# Antibody Fv variants against a RelE/ParE family toxin

The target is a type II toxin-antitoxin system RelE/ParE family toxin from Actinomycetes.

Target sequence: MVWKIEYSPRVVKAFKKDLDHEIVRRMVAKLEEAAALDDPTEMAKPMQGGLKGLWSYRIAGGYRVIADVQPDRLVILAVDAGPRRSVYER

Starting Fv, with heavy (HC) and light (LC) chains each numbered sequentially: VH: QVQLQESGAGLVKPSETLSLTCGVAGGSISGYYWSWIRQPPGKGLEWIGEIDHEGFTNYNPSLKSRVTISVDTSKSQFSLKLSSVTAADTAVYYCARIKELKRAIPLIDYWGQGTLVTVSS VL: DIQMTQSPSILSASVGDRVTITCRASQSVDGEVAWYQQKPGKAPTLVIYDGSTLHSGVPSRFSGTESGTEFTLTISSLQPDDFATYYCQQLDVFPRTFGQGTKLEIK

Predicted structure:
């Protein structure tokens, strides 16, 4: 399977304005690693509550990328990125 | 079988820098997080910080201004420096490996034996 | 910082007793809590991870449970080898804080 990574406008903004370049590099690298798997969610924690159905990828430094993993399109859609508190408190 | 072993001076003078090295045998540096944890005599455990194989660090805010953790992948070692030490820094220092399982579940699966560092004039 | 509050600080018990040690997190940690056993002069050893999963090689008399922010370690029938100090740790949020410890002593 070949998974594609897409980034929402919210994540693109965070990458450009809110996050250190090293953190962004690690977020991209983590998603690329996940996209190489048959099941990208093997590297992610399922979200609960109002974010149920989404997946959280842990990034060094206490950061998270929240993704909508779409098997029907083979797409990992990054929908949020930032420190854990900011992405879990939406 | 992975083994972690702390080494360094066991006696450090106040205001100087505590320096320890953890040797990693029987396993790869890559793919794990490497942590320092300390325990003052008769007291509880305190997480100092951690580093990944690419050198990205996370430090306990209580120590952040004084702590540096580094990794040398070519030597399979990681290190701790804690500057400006006082008697309150006297503790057993452990190195540890943090592993992430499927679904990003974290755990510490190996600890070093620990080394006592005493801060004394 | 997330505080991990353990209770009791000291627990006296006899071989064969059922004991429970409690750890309360000051915020949600998404179940990412580990329990360690530490004997005098030794490094801690992992007992439970991810709130309730028994680490390989740990006797089945040990179990972990969670309810909201409250985590428990239970030993169903104490053995002599179980007298030690126990620590909880949350691994979700930096710093990865430990509880204060519970010393389990022979009565």
């Amino acid at each position: 399977m070949v998974w594609k990574i897409e980034y929402s406008p919210r994540v693109v903004k965070a990458f450009k304005k809110d996050l250190d370049h090293e953190i962004v590099r690690r977020m991209v690298a983590k998603l690329e690693e996940a996209a190489a798997l048959d099941d990208p969610t093997e590297m992610a924690k399922p979200m609960q509550g109002g974010l149920k159905g989404l997946w959280s990828y842990r990034i060094a430094g206490g950061y998270r990328v929240i993704a909508d993993v779409q098997p029907d399109r083979l797409v990992i859609l990054a929908v949020d990125a930032g420190p854990r508190r900011s992405v879990y408190e939406r | 079988q992975v083994q972690l072993q702390e080494s360094g001076a066991g006696l450090v003078k106040p205001s100087e820098t505590l320096s320890l090295t953890c040797g990693v045998a029987g396993g790869s540096i890559s793919g794990y997080y490497w942590s320092w944890i300390r325990q003052p005599p008769g007291k509880g455990l305190e997480w100092i910080g951690e580093i990944d194989h690419e050198g990205f660090t996370n430090y306990n805010p209580s120590l952040k201004s004084r702590v540096t953790i580094s990794v040398d992948t070519s030597k399979s070692q990681f290190s701790l420096k804690l500057s400006s030490v006082t008697a309150a820094d006297t503790a057993v220092y452990y190195c540890a490996r943090i592993k992430e399982l499927k679904r990003a579940i974290p755990l510490i699966d190996y600890w070093g034996q620990g080394t006592l560092v005493t801060v004394s004039s | 910082d997330i505080q991990m509050t353990q209770s009791p600080s000291i627990l006296s018990a006899s071989v064969g007793d059922r004991v429970t040690i409690t750890c309360r997190a000051s915020q949600s940690v998404d179940g990412e809590v580990a329990w360690y056993q530490q004997k005098p002069g030794k490094a801690p050893t992992l007992v439970i991870y991810d709130g309730s999963t028994l680490h390989s090689g740990v006797p089945s008399r040990f179990s972990g449970t969670e309810s909201g922010t409250e985590f428990t370690l239970t030993i169903s029938s104490l053995q002599p080898d179980d007298f030690a100090t126990y620590y909880c740790q949350q691994l979700d949020v930096f710093p990865r804080t430990f509880g204060q410890g519970t010393k389990l002593e022979i009565k």

All complexes described here are computed models, and every binding outcome is a prediction drawn from them rather than a measurement.

## Heavy-chain loops H2 and H3

Trial 1, HC F56I, is predicted to bind far more weakly than the starting design, which remains the incumbent. In CDR-H2, HC F56 lies against target helix residues E22, I23 and R26, and against A60 and G61. The isoleucine variant cannot be placed reliably on the target. A smaller, branched side chain probably cannot cover this patch as a flat ring does.

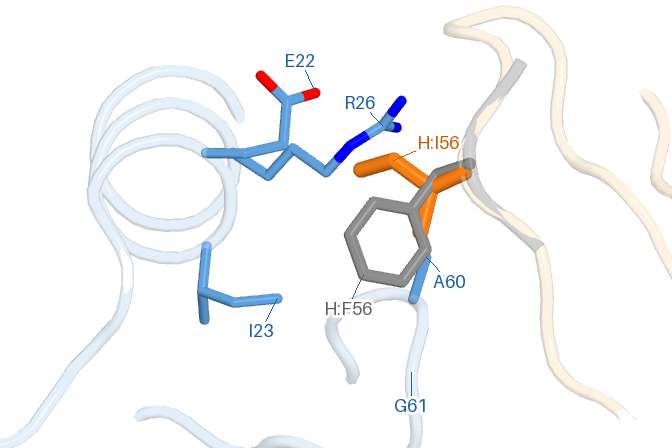
HC F56I laid onto the earlier design's pose, with the old side chain in gray, the new one in orange and target E22, I23, R26, A60 and G61 in blue. In every panel, a dashed line is a polar contact in that particular model; the text counts only contacts that most of the models share.

Trial 2 makes the edit HC R103P, and the modelled interaction gets much weaker. This CDR-H3 arginine rests against target T41 and W55, hydrogen-bonds to T41, and pairs its backbone with that of target E42. The variant yields no dependable pose. Proline lacks both the long side chain and a backbone NH, and it restricts loop shape, so any of these could be responsible.

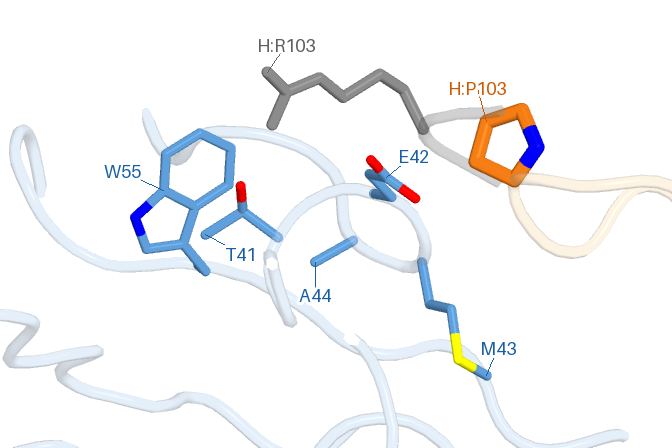
HC R103P with target T41, E42, M43, A44 and W55.

## Light-chain loop L1

In trial 3, LC E32R is predicted to impair binding severely. LC E32 forms salt bridges with target K45 and R58. The variant's placement is uncertain, but reversing the charge would be expected to replace that attraction with repulsion.

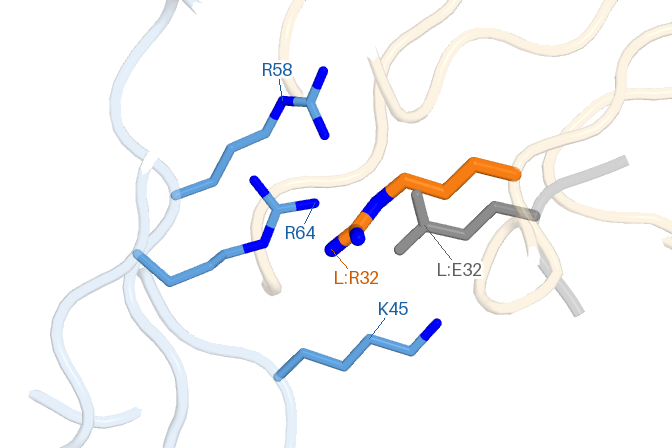
LC E32R with target K45, R58 and R64.

Trial 4, LC S28K, is inferior by the score. The serine only grazes target R84, and the lysine variant has no trustworthy pose. Added positive charge near a basic surface may be unfavorable, although so marginal a contact explains little.

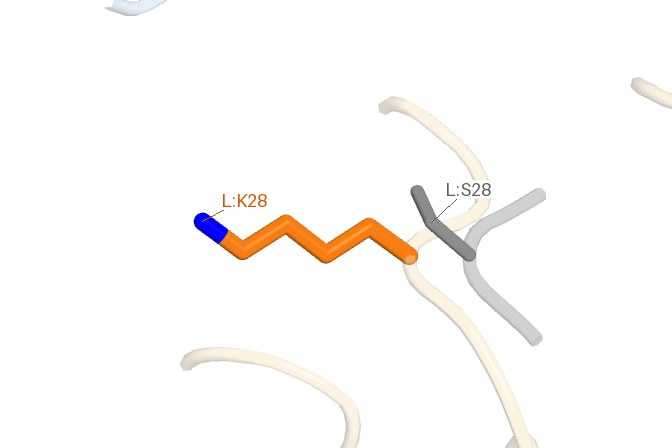
LC S28K, with no target residue near enough to be drawn.

## Heavy-chain positions near target R58 and R26

Trial 5, HC P106L, is predicted to improve binding, and the variant becomes the incumbent. The CDR-H3 proline scarcely reaches target R58, whereas leucine packs against it. Elsewhere, HC E54 gains packing on target R26, but salt bridges are lost from HC E100 and LC D92 to target R58, and from LC D30 to target R84. LC R96 also comes close to the like-charged target R58. The added packing, perhaps helped by a less constrained backbone, appears to outweigh these costs.

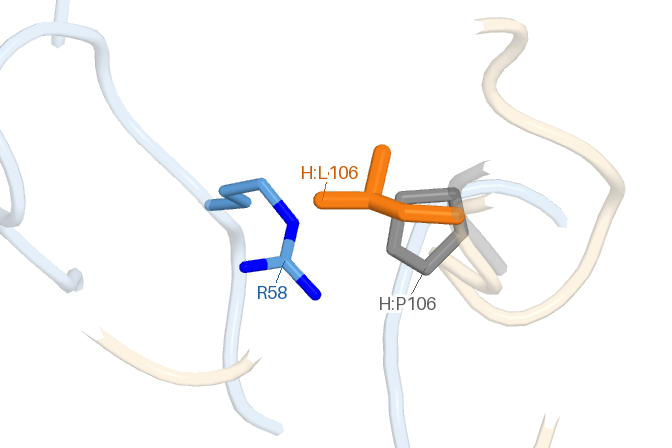
HC P106L beside target R58.

With HC D52V in trial 6, the modelled interaction gets weaker. The CDR-H2 aspartate forms a salt bridge with target R26, while valine instead touches target A60. HC Y33 and HC N58 gain packing on target A60 and G61 respectively, and HC E54 loses its packing on R26. The new contacts seem a poor exchange for the charge pair.

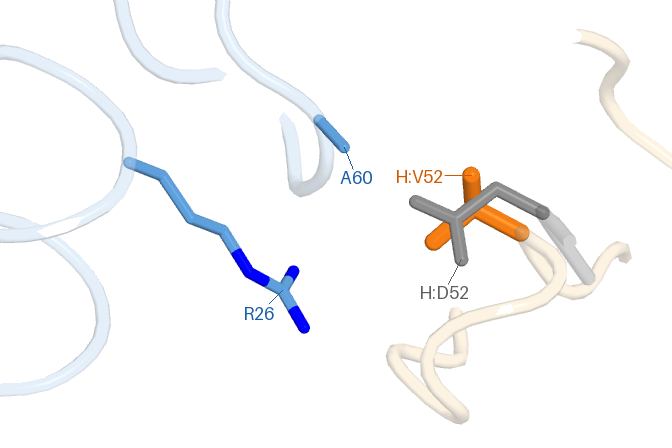
HC D52V with target R26 and A60.

## The basic surface and the patch around target A60

The variant in trial 7, LC D92W, is predicted to bind more weakly. In CDR-L3, LC D92 makes salt bridges with target R64 and R84 and a backbone hydrogen bond to R64. Tryptophan gives these up and lies against target K45, R84 and Y88. HC E100 regains its salt bridge with target R58, and LC R96 no longer sits close to that arginine, yet these changes apparently do not make up for the missing acid.

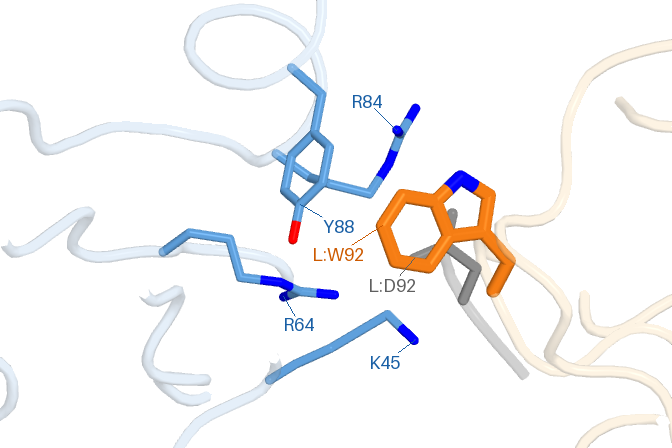
LC D92W with target K45, R64, R84 and Y88.

Trial 8, HC F56Y, leaves predicted binding essentially unchanged, and the incumbent keeps phenylalanine. Either ring contacts target I23, R26, A60 and G61, which suggests that the hydroxyl is tolerated but adds little.

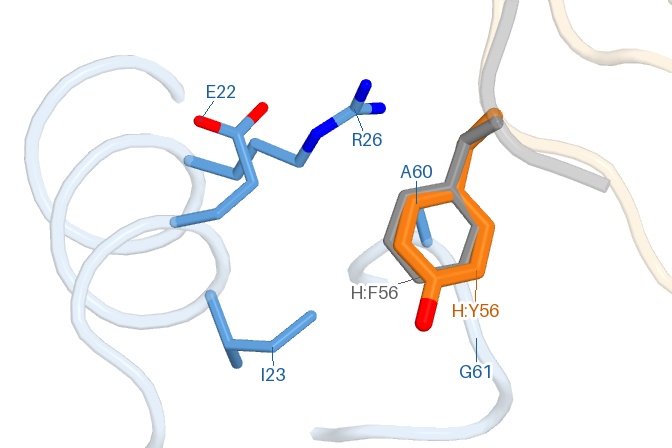
HC F56Y with target E22, I23, R26, A60 and G61.

LC E32W, in trial 9, is far inferior by the score. The edit removes the carboxylate that pairs with target K45 and R58, and no reliable complex emerges. Tryptophan is neutral, so a large penalty here does not require charge reversal. Lost attraction combined with added bulk is a plausible cause.

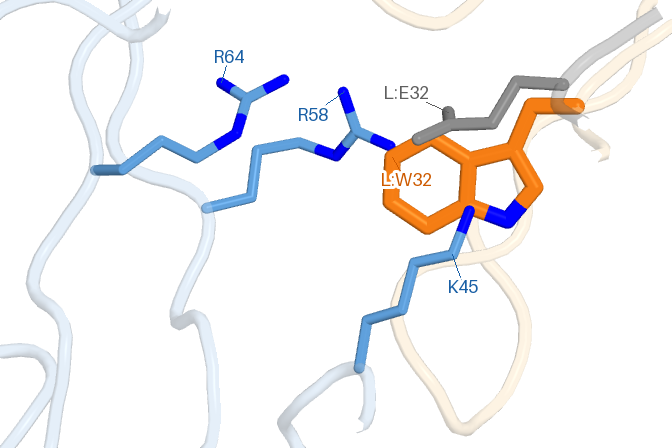
LC E32W with target K45, R58 and R64.

Trial 10 introduces HC F56T, which is predicted to impair binding greatly. The ring that covers target I23, R26, A60 and G61 is gone, and the model cannot settle on a pose. With isoleucine also faring badly and tyrosine tolerated, the position appears to need an aromatic side chain.

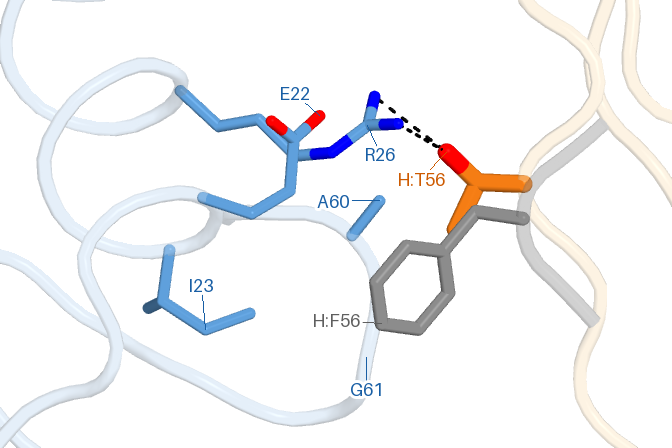
HC F56T with target E22, I23, R26, A60 and G61.

In trial 11, LC D30W weakens the modelled interaction. Tryptophan at this CDR-L1 position keeps the backbone hydrogen bond to target K45 and the contact with Y88, and it also reaches target M47 and Q48. However, it cannot form the aspartate's salt bridge with K45. Elsewhere, LC S28 gains a backbone hydrogen bond to target R84, and HC E54 loses its packing on target R26. As at LC 92, broader contact does not seem to replace charge.

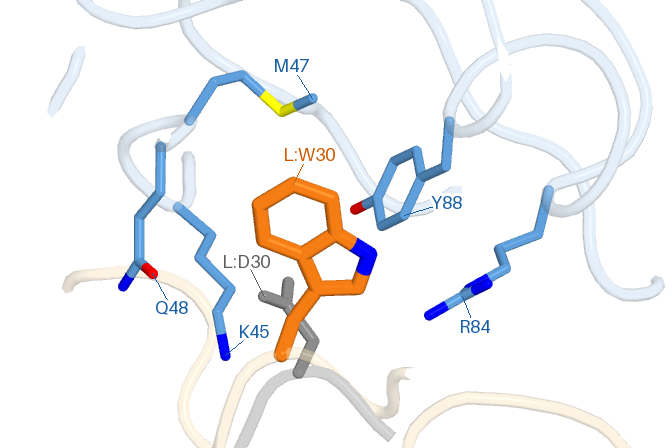
LC D30W with target K45, M47, Q48, R84 and Y88.

Trial 12, LC E32Q, is predicted to bind more weakly. Glutamine only brushes target K45 and R58, where glutamate forms salt bridges, and LC D30 switches its salt bridge from target K45 to R84. Because the two side chains are nearly the same size, this points to the charge itself. The larger penalties for arginine and tryptophan may reflect their bulk and, for arginine, repulsion.

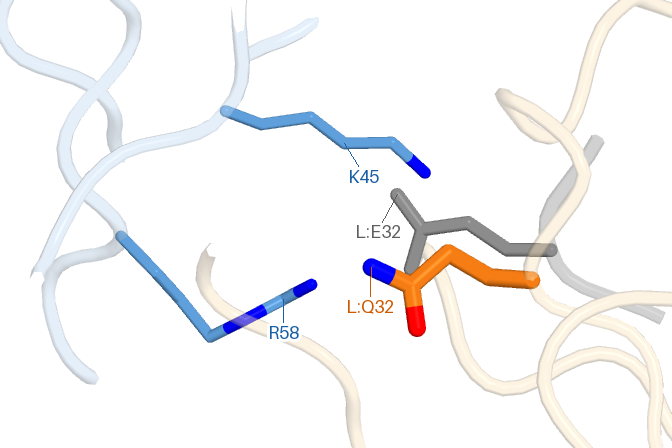
LC E32Q with target K45 and R58.

## Positions facing target G61 and R58

Trial 13, LC F94M, is about level with the incumbent by the score and is not carried forward. The CDR-L3 phenylalanine rests on target G61 and G62, while methionine contacts only G61. HC E100 gains a salt bridge with target K30, but HC E54 loses its packing on target R26 and approaches the like-charged E22. These shifts may offset one another.

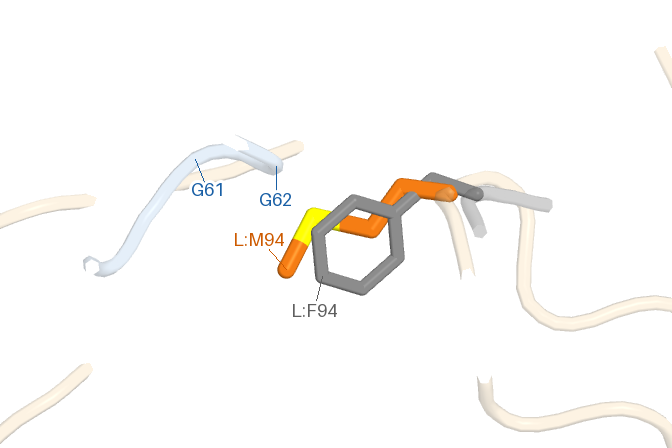
LC F94M with target G61 and G62.

With HC N58S in trial 14, the modelled interaction gets stronger, and the edit joins the incumbent. Asparagine and serine alike make only glancing contact with target G61, so local contacts do not explain the gain. Elsewhere, HC Y33 settles against target A60, HC E54 trades packing on target R26 for a salt bridge with R25, and HC E100 pairs with target K30. The smaller side chain may let CDR-H2 and its neighbors sit more favorably.

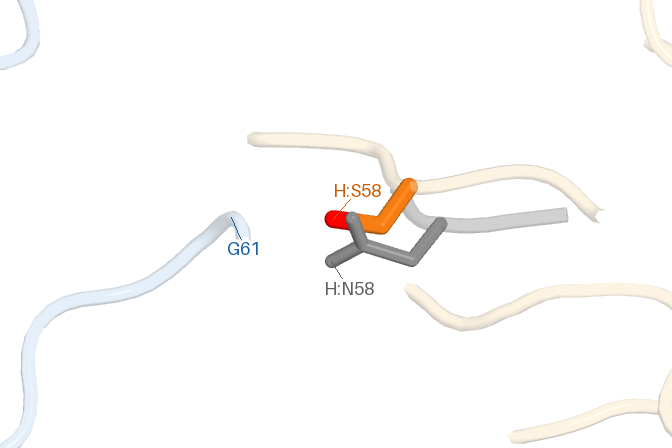
HC N58S beside target G61.

Trial 15, LC R96Y, is predicted to bind more tightly and is retained. The CDR-L3 arginine places a positive charge near target R58. Tyrosine makes minimal contact with that residue, and LC L91 gains a backbone hydrogen bond to it. Relief of repulsion, together with this new bond, is the likely explanation.

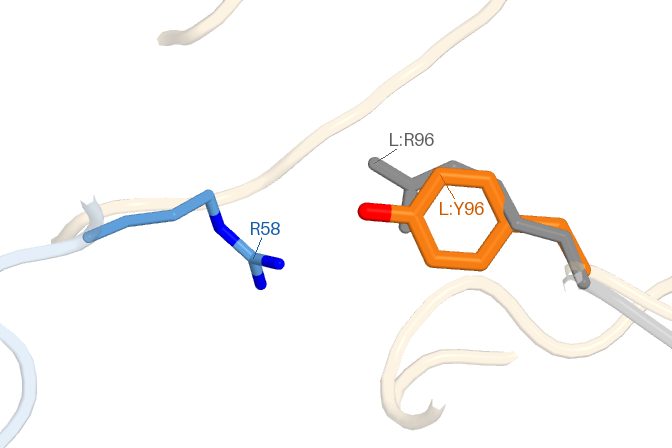
LC R96Y beside target R58.

## The resulting interface

The best design overall carries HC P106L, HC N58S and LC R96Y. It is far superior to the starting design by the score, and its interface is modelled with confidence.

Final sequence: VH: QVQLQESGAGLVKPSETLSLTCGVAGGSISGYYWSWIRQPPGKGLEWIGEIDHEGFTSYNPSLKSRVTISVDTSKSQFSLKLSSVTAADTAVYYCARIKELKRAILLIDYWGQGTLVTVSS VL: DIQMTQSPSILSASVGDRVTITCRASQSVDGEVAWYQQKPGKAPTLVIYDGSTLHSGVPSRFSGTESGTEFTLTISSLQPDDFATYYCQQLDVFPYTFGQGTKLEIK

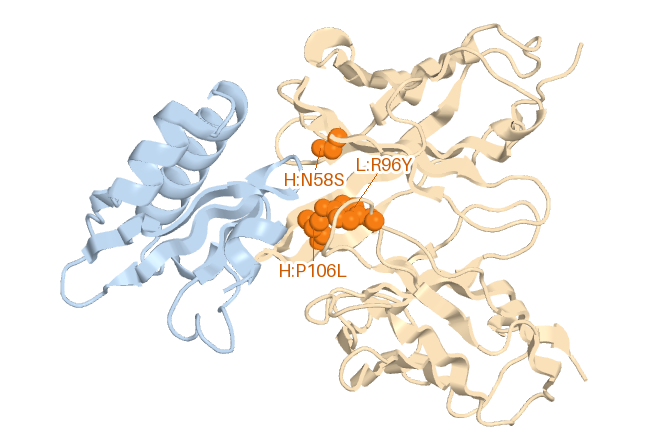
The whole final complex, with the target in pale blue, the binder in pale orange and the side chains that differ from the start as orange spheres.

The predictions favor a binder that meets this largely basic site with acidic side chains. The main pairings are LC E32 with target K45 and R58, LC D92 with target R64 and R84, and HC D52 with target R26. Aspartate is also preferred to tryptophan at LC 30.

They also favor an aromatic ring at HC 56, spanning the target helix and the A60–G61 patch, and arginine over proline at HC 103, whose backbone pairs with target E42. Around target R58, leucine at HC 106 supplies packing and tyrosine at LC 96 avoids a like charge. Serine is preferred to asparagine at HC 58, while LC 94 accepts phenylalanine or methionine.

The changes to avoid, according to these models, are adding positive charge near the target's basic residues, trading salt-bridging acids for neutral or bulky side chains, and replacing the HC 56 ring with a small branched residue.